# Side-chain changes in a minibinder for a LytTR-type domain

The target is an HTH LytTR-type domain-containing protein from Bacillaceae.

Target sequence: MKITIQEDDNCQETEVQITCRQTDSSILELVKILSISNKERLSGERNGELHLLQPESIYYIESVDNTVFLYDKNAVYQSSLKLYQIEESHFSPDLIRISKSVIVNLSKVEKLKPTLGRKLTATLTNGEKVIISRQYVPQLKHKLGLGKEE

Starting binder: QRNRRFPGIEVIAQHIPKEARPLARALARAFDNPEARARAQRLLNQLRPYVSPEDYERLREDFEQVYGQ

Structure prediction before any mutation:
Amino acid sequence: MKITIQEDDNCQETEVQITCRQTDSSILELVKILSISNKERLSGERNGELHLLQPESIYYIESVDNTVFLYDKNAVYQSSLKLYQIEESHFSPDLIRISKSVIVNLSKVEKLKPTLGRKLTATLTNGEKVIISRQYVPQLKHKLGLGKEE
Amino acid sequence: QRNRRFPGIEVIAQHIPKEARPLARALARAFDNPEARARAQRLLNQLRPYVSPEDYERLREDFEQVYGQ
Repeated sequence: MKITIQEDDNCQETEVQITCRQTDSSILELVKILSISNKERLSGERNGELHLLQPESIYYIESVDNTVFLYDKNAVYQSSLKLYQIEESHFSPDLIRISKSVIVNLSKVEKLKPTLGRKLTATLTNGEKVIISRQYVPQLKHKLGLGKEE
Repeated sequence: QRNRRFPGIEVIAQHIPKEARPLARALARAFDNPEARARAQRLLNQLRPYVSPEDYERLREDFEQVYGQ
């Protein structure tokens, strides 16, 4: 099997192209491995059932006493992943750590307001509020292009 | 602190199955944030199958104490 890596400064999204004579079980296994690496869904447990959740539907993720909860519009699910694992898995570019215990979905953030202690309060599209801790404010502003000097 | 502000939380801590204890702790933490009504509501709904109707009503009373409705 020949593997070629080509770097392109104009690349918008990493692309994998498989050229083969026919799609067999070995090719399907490669596709499965690649799909796991680019996993589009978070799994969450509720009432003993495993749910496959779209990352875009999650409002925020919270760790409480080493248990990770996924909050969508109307339900809460328990994840088997730790917050750092969710960050490293690249489920969505909009899932951003905002404190030691919380990851927020930026696509669900409607507005940001400064609050005491150099924190920010994010109001989500459903009216919920989450706090961006002081240590995480610079990274969030950088992600949004708000605090960067040109 | 033995914080007695939330009698429903205290009562269910004695009776709740082990697998539901993280939900109860998350609910208690949500009660420390008056802006977390929707979070607390999801957690309360999820706890319902693990508690008696009497204990659930005590949790609802705690919920109303924090969020007012």

All structures and binding outcomes described here are computed predictions, not measurements.

## 1. Gln46Ser

Changing Gln46 to serine in the binder's third helix makes the mutant far less likely to bind, by the model, than its parent, the best design so far. The glutamine hydrogen-bonds to target Arg46 and Asn47 and rests against Arg46 and Val76. Serine may be too short to do the same, and the model cannot place the mutant with confidence. The starting design remains the parent.

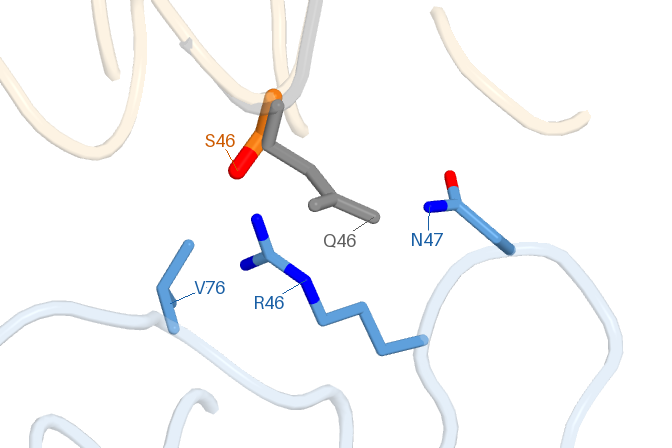
Gln46Ser overlaid on the parent's pose, with the old side chain in gray, the new one in orange, and target Arg46, Asn47 and Val76 in blue. The close-ups each come from a single predicted structure, whose polar contacts are dashed; only those that persist from model to model count as bonds in the text.

## 2. Pro49Arg

With Pro49Arg, also in helix 3, predicted affinity is much higher. Proline only grazes Asn47, a loop residue of the target, whereas arginine lies against it and forms a hydrogen bond. The long side chain probably helps by reaching a surface that the compact ring leaves mostly unused. This mutant becomes the parent.

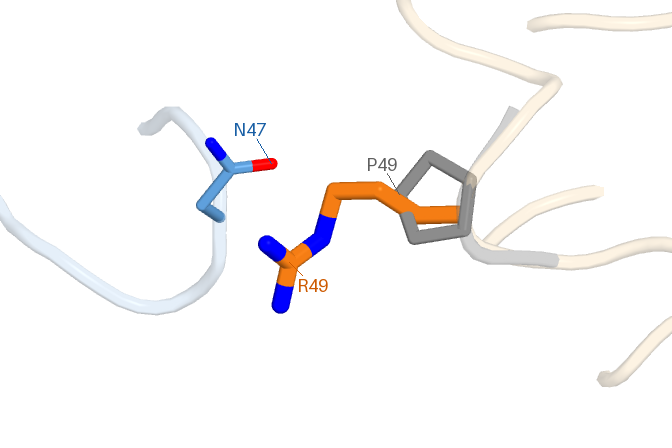
Pro49Arg beside target Asn47.

## 3. Pro22Ile

Pro22Ile, in the binder's second helix, lowers predicted affinity sharply. Proline sits against Thr67 on a target strand, and with isoleucine no reliable pose emerges. The branched side chain may fit this spot poorly, or the helix may depend on proline's rigidity. The parent keeps Pro22.

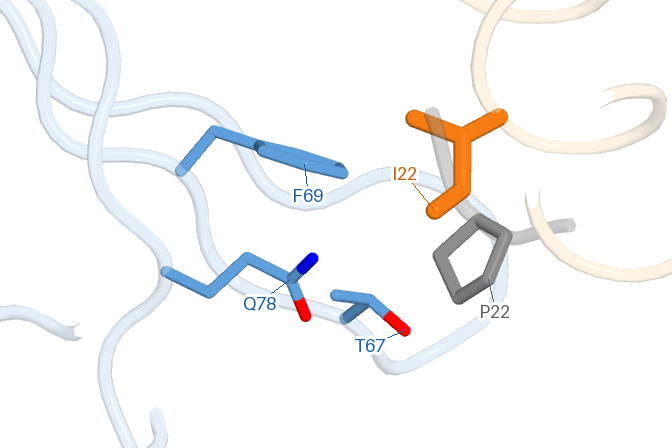
Pro22Ile overlaid on the parent's pose, near target Thr67, Phe69 and Gln78.

## 4. Arg42Gly

By the model, the helix 3 mutant Arg42Gly is much less likely to bind. The arginine lies against target Tyr71, Asn74, Ala75 and Val76, hydrogen-bonds to Tyr60 and the backbone of Asp72 and Lys73, and forms a salt bridge with Glu128. Glycine retains only a faint touch on Val76.

The pose also shifts. Binder Arg29, Ala38 and Arg39 lose their packing against target Val64, Glu128 and Glu62, respectively. Binder Pro22 now meets target Phe69, Glu35 meets Gly127, and Arg39 pairs with Glu128, but these gains do not compensate. Arg42 appears to anchor the binder, and it is retained.

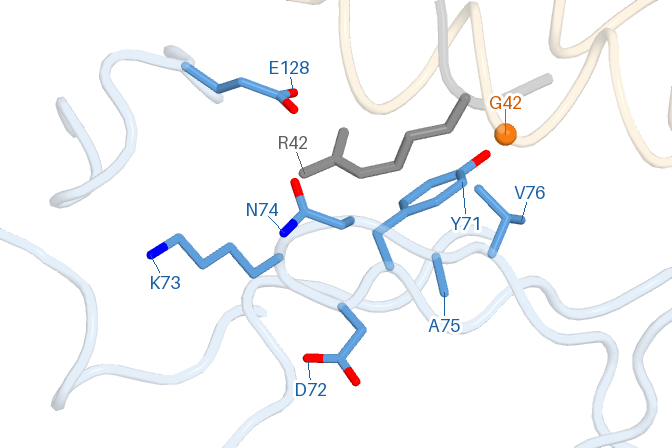
Arg42Gly with target Tyr71, Asp72, Lys73, Asn74, Ala75, Val76 and Glu128.

## 5. Glu35Asp

Predicted affinity is lower for Glu35Asp, in the loop between binder helices 2 and 3. Both side chains are acidic, and both only brush target Lys129, so the contacts do not explain the decline. The change is dropped.

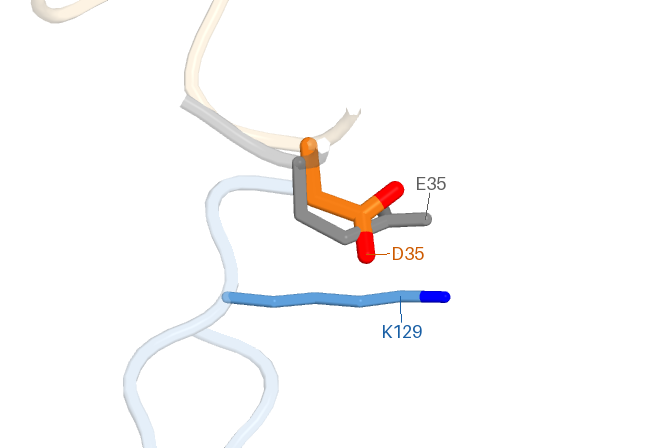
Glu35Asp beside target Lys129.

## 6. Ala38Met

Ala38Met, in helix 3, gives a mutant that the model finds more likely to bind. Alanine contacts target Glu128, and methionine keeps that contact while extending to Asn126 in a neighboring loop. Its flexible, unbranched chain can settle against the carbon atoms of polar residues, and the extra surface covered probably accounts for the gain. The new parent carries Met38 and Arg49.

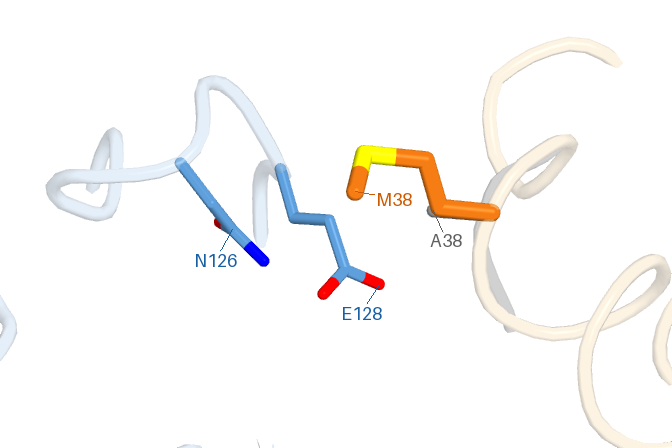
Ala38Met with target Asn126 and Glu128.

## 7. Arg49Glu

Reversing a charge with Arg49Glu leaves predicted affinity far lower. Glutamate forms a salt bridge with target Arg46 but gives up the hydrogen bond and packing with Asn47. Elsewhere, binder Arg25 no longer rests on target Asp65. The new ion pair seems a poor exchange for these contacts, and Arg49 stays.

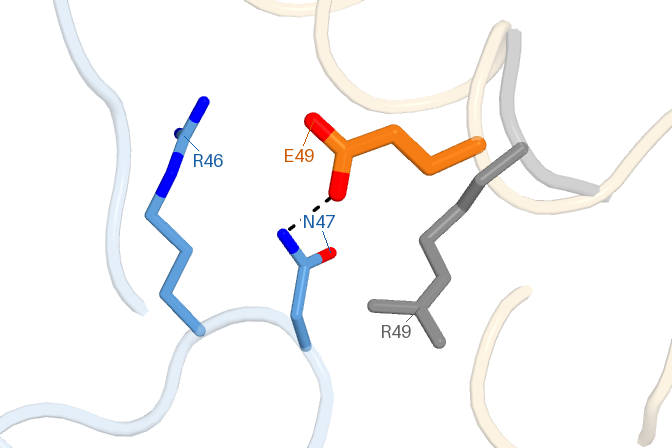
Arg49Glu with target Arg46 and Asn47.

## 8. Pro22His

The Pro22His mutant is far less likely to bind, by the model. Proline's contact with target Thr67 gives way to a complex whose arrangement is uncertain. Histidine differs from isoleucine in shape and polarity yet fares similarly, suggesting that proline's compactness or backbone constraint is what matters. The parent is unchanged.

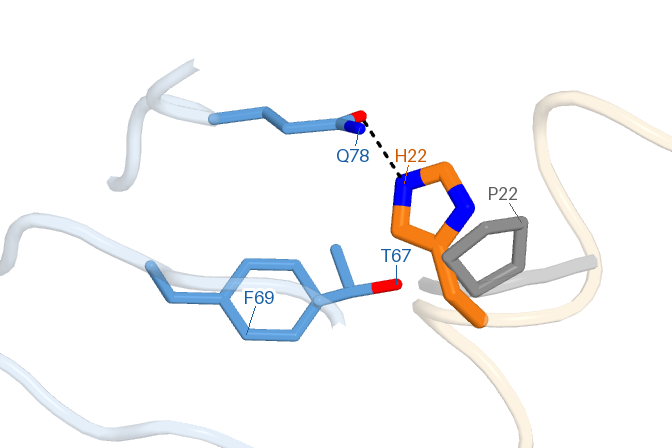
Pro22His near target Thr67, Phe69 and Gln78.

## 9. Arg49Leu

Arg49Leu brings a large fall in predicted affinity. Leucine still lies against target Asn47 but cannot hydrogen-bond to it. Other contacts loosen too: binder Gln46 loses its hydrogen bond to Asn47, Arg42 its packing against target Val76, and Arg25 its packing against target Asp65. A shorter, purely nonpolar side chain here may seat the whole binder less well. Arginine is kept.

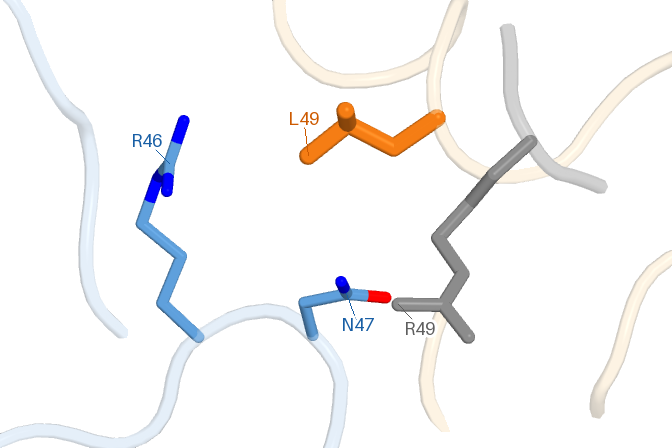
Arg49Leu with target Arg46 and Asn47.

## 10. Ala26Ile

With Ala26Ile in helix 2, the model considers binding much less likely. Alanine's methyl group nestles against target Val64 and Phe69. These hydrophobic neighbors might seem to suit isoleucine, but the mutant has no dependable pose. There is probably too little room for a branched side chain, and Ala26 remains.

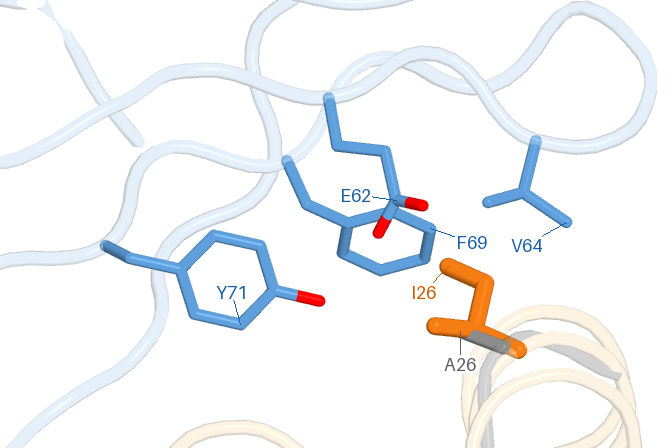
Ala26Ile overlaid on the parent's pose, near target Glu62, Val64, Phe69 and Tyr71.

## 11. Arg42Tyr

Predicted affinity is much lower with Arg42Tyr. The model cannot settle on a complex without the arginine's network, which spans target Tyr60, the stretch from Tyr71 to Val76, and Glu128. Tyrosine supplies bulk but lacks the positive charge and the branched set of hydrogen-bond donors. Together with the glycine mutant, this suggests that the site needs arginine's chemistry as well as its reach. Arg42 stays.

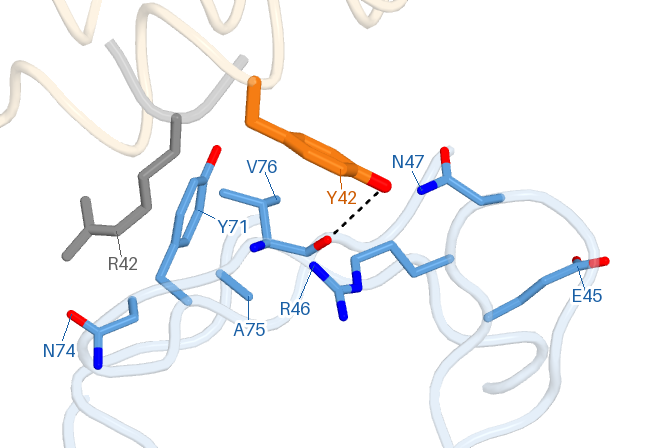
Arg42Tyr near target Glu45, Arg46, Asn47, Tyr71, Asn74, Ala75 and Val76.

## 12. Arg39Glu

Arg39Glu, in helix 3, makes the binder far less likely to bind, by the model. The arginine lies against target Tyr60, Glu62 and Tyr71, with a hydrogen bond to Tyr60 and a salt bridge to Glu62. Glutamate would bring a negative charge toward Glu62, and repulsion may be why no convincing pose is found. The change is discarded.

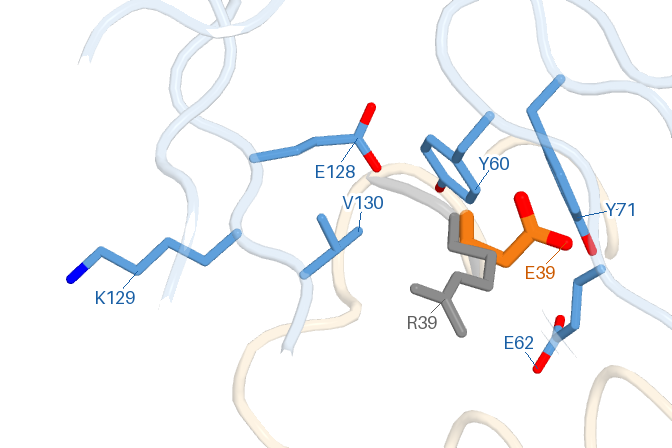
Arg39Glu overlaid on the parent's pose, near target Tyr60, Glu62, Tyr71, Glu128, Lys129 and Val130.

## 13. Arg49Tyr

For Arg49Tyr, predicted affinity is about the same as the parent's. Tyrosine rests against target Asn47 without arginine's hydrogen bond, so neither that bond nor a positive charge seems essential. Arginine and tyrosine are both larger than proline, glutamate and leucine, and they may simply cover this loop better. With no clear gain, the parent keeps Arg49.

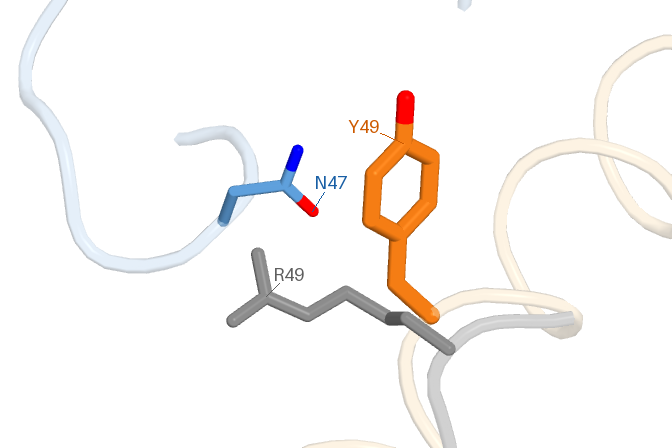
Arg49Tyr beside target Asn47.

## 14. Arg29Phe

The helix 2 change Arg29Phe lowers predicted affinity greatly. Both side chains contact target Val64, and the only loss seen is elsewhere, in the hydrogen bond from binder Gln46 to target Asn47. The local contacts do not explain so large a drop, although an uncharged ring may suit the nearby acidic target residues less well than arginine does. Arg29 is retained.

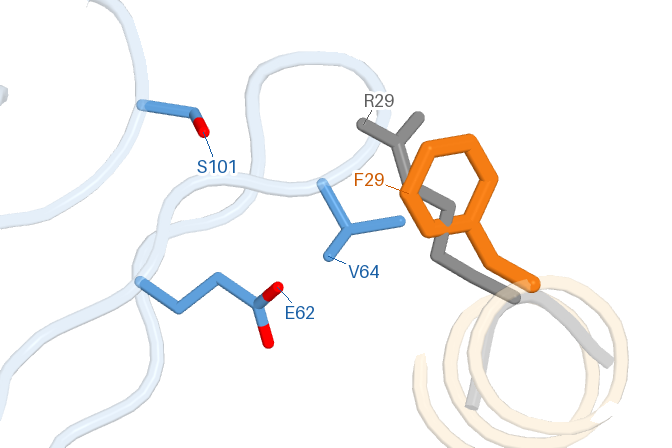
Arg29Phe with target Glu62, Val64 and Ser101.

## 15. Ala26Tyr

By the model, Ala26Tyr is much less likely to bind than the parent. Where alanine fits against target Val64 and Phe69, the aromatic ring leaves the binder without a well-defined placement. As with isoleucine, the likely cause is crowding where helix 2 comes close to the target's strands. Alanine stays.

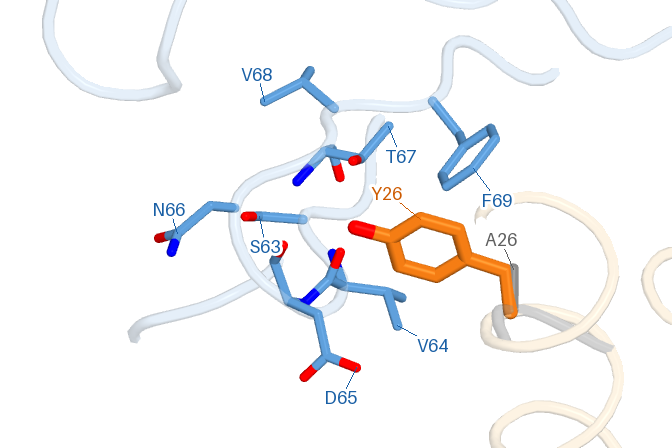
Ala26Tyr overlaid on the parent's pose, beside the target segment from Ser63 to Phe69.

## 16. Gln46Ser

Made in the parent that carries Met38 and Arg49, Gln46Ser gives higher predicted affinity. The glutamine hydrogen-bonds to target Arg46 and Asn47 and rests against Arg46 and Val76, while serine only skims these residues. Binder Arg49 also loses a hydrogen bond to Asn47, so the contacts do not account for the improvement.

The same change is strongly unfavorable in the starting design. Met38 and Arg49 may provide enough support to make the glutamine dispensable, but no mutant separates their roles in this reversal. Ser46 is carried forward in the new parent.

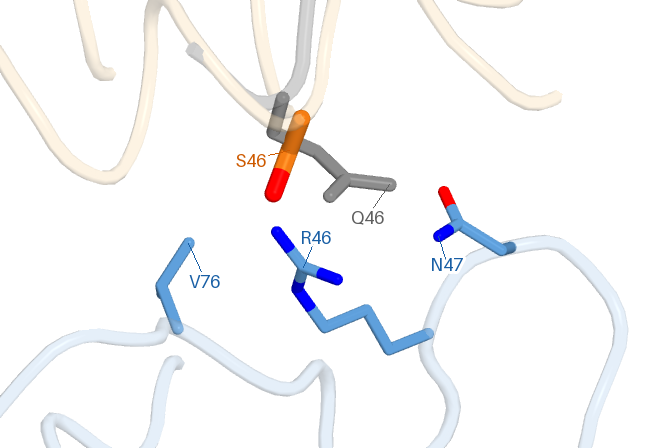
Gln46Ser with target Arg46, Asn47 and Val76.

## 17. Leu43Phe

Leu43Phe, in helix 3, yields a mutant with far lower predicted affinity. Leucine makes hydrophobic contact with target Tyr71 and Val76. Phenylalanine is also nonpolar, yet the model loses confidence in where the binder sits. Its wider, rigid ring may not fit the space that leucine fills. The parent keeps Leu43.

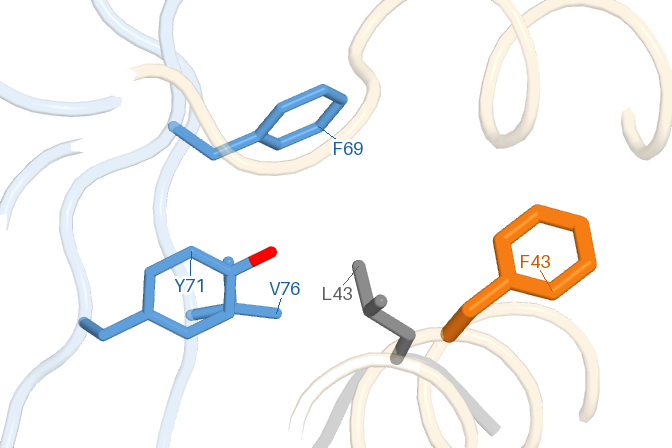
Leu43Phe overlaid on the parent's pose, near target Phe69, Tyr71 and Val76.

## 18. Pro22Leu

The model finds the Pro22Leu mutant far less likely to bind. Once more, replacing the proline that touches target Thr67 leaves no trustworthy pose. Leucine is well suited to helices and lacks isoleucine's branch next to the backbone, so that branch cannot be the whole problem. All the replacements are larger and remove proline's constraint, and either feature could be responsible. Pro22 remains.

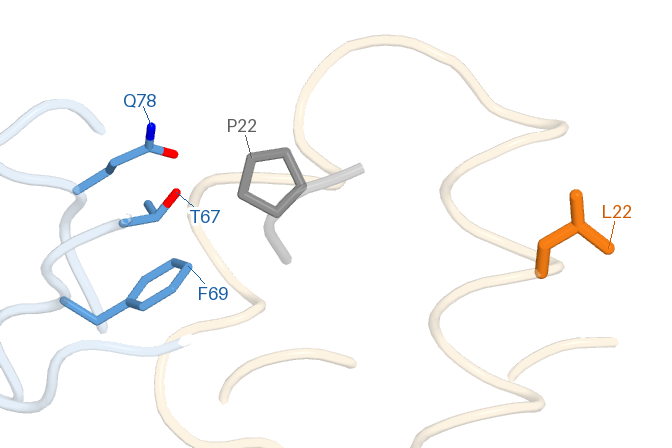
Pro22Leu overlaid on the parent's pose, near target Thr67, Phe69 and Gln78.

## 19. Arg29Gln

With Arg29Gln, predicted affinity is lower. In this parent the arginine both contacts target Val64 and forms a salt bridge with Asp65. Glutamine keeps the Val64 contact but, being neutral, loses the ion pair. Phenylalanine also keeps Val64 and does poorly, which points to a preference for positive charge here. The change is not adopted.

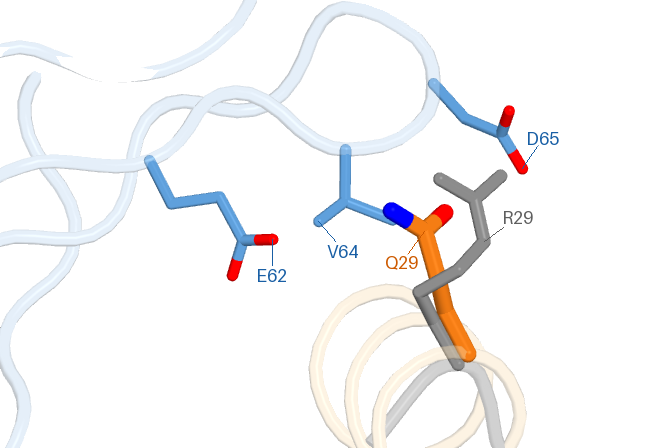
Arg29Gln with target Glu62, Val64 and Asp65.

## The final design

The best design overall is mutant 16, which combines Ala38Met, Gln46Ser and Pro49Arg. Its predicted affinity is far higher than that of the starting binder, and its interface is modelled with confidence.

Final binder: QRNRRFPGIEVIAQHIPKEARPLARALARAFDNPEARMRAQRLLNSLRRYVSPEDYERLREDFEQVYGQ

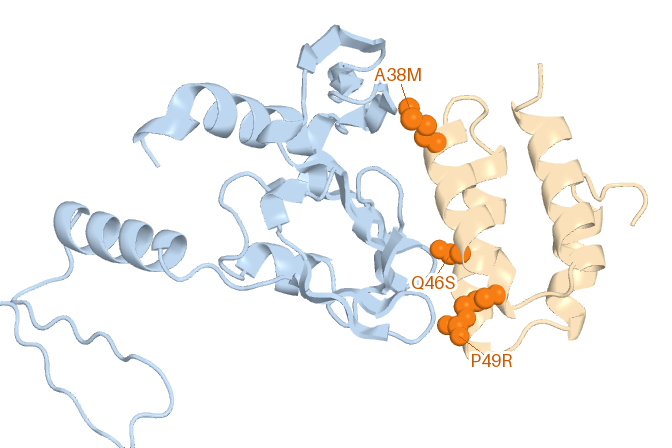
The whole final complex, with the target in pale blue, the binder in pale orange, and the side chains that differ from the start as orange spheres.

## What this target wants from a binder

The predictions favor arginines at binder positions 39 and 42, where helix 3 meets the target's tyrosines and glutamates. Arg39 pairs with target Glu62 and Arg42 with Glu128, both hydrogen-bond to Tyr60, and Arg42 also engages the backbone of Asp72 and Lys73. Binder Leu43 fits beside them against target Tyr71 and Val76.

On helix 2, the model prefers compact residues: Pro22 against target Thr67, and Ala26 against Val64 and Phe69. Binder Arg29 supplies a positive charge near target Asp65. Binder Leu23 also contacts Phe69, and Arg25 pairs with Asp65, although neither is varied here.

The predicted gains come from around this core. Methionine at binder position 38 reaches target Asn126 as well as Glu128, and position 49 favors a large side chain, arginine or tyrosine, against target Asn47. Position 46 depends on context, with glutamine preferred in the starting design and serine once Met38 and Arg49 are present.

The predictions argue against larger residues at binder positions 22 and 26, phenylalanine at 43, an acid at 39, glycine or tyrosine at 42, neutral replacements at 29, glutamate or leucine at 49, and shortening Glu35 to aspartate. Contacts alone are an imperfect guide: a mutant can gain a salt bridge and fall in predicted affinity, or lose hydrogen bonds and rise, so each change needs judging in the design that will carry it.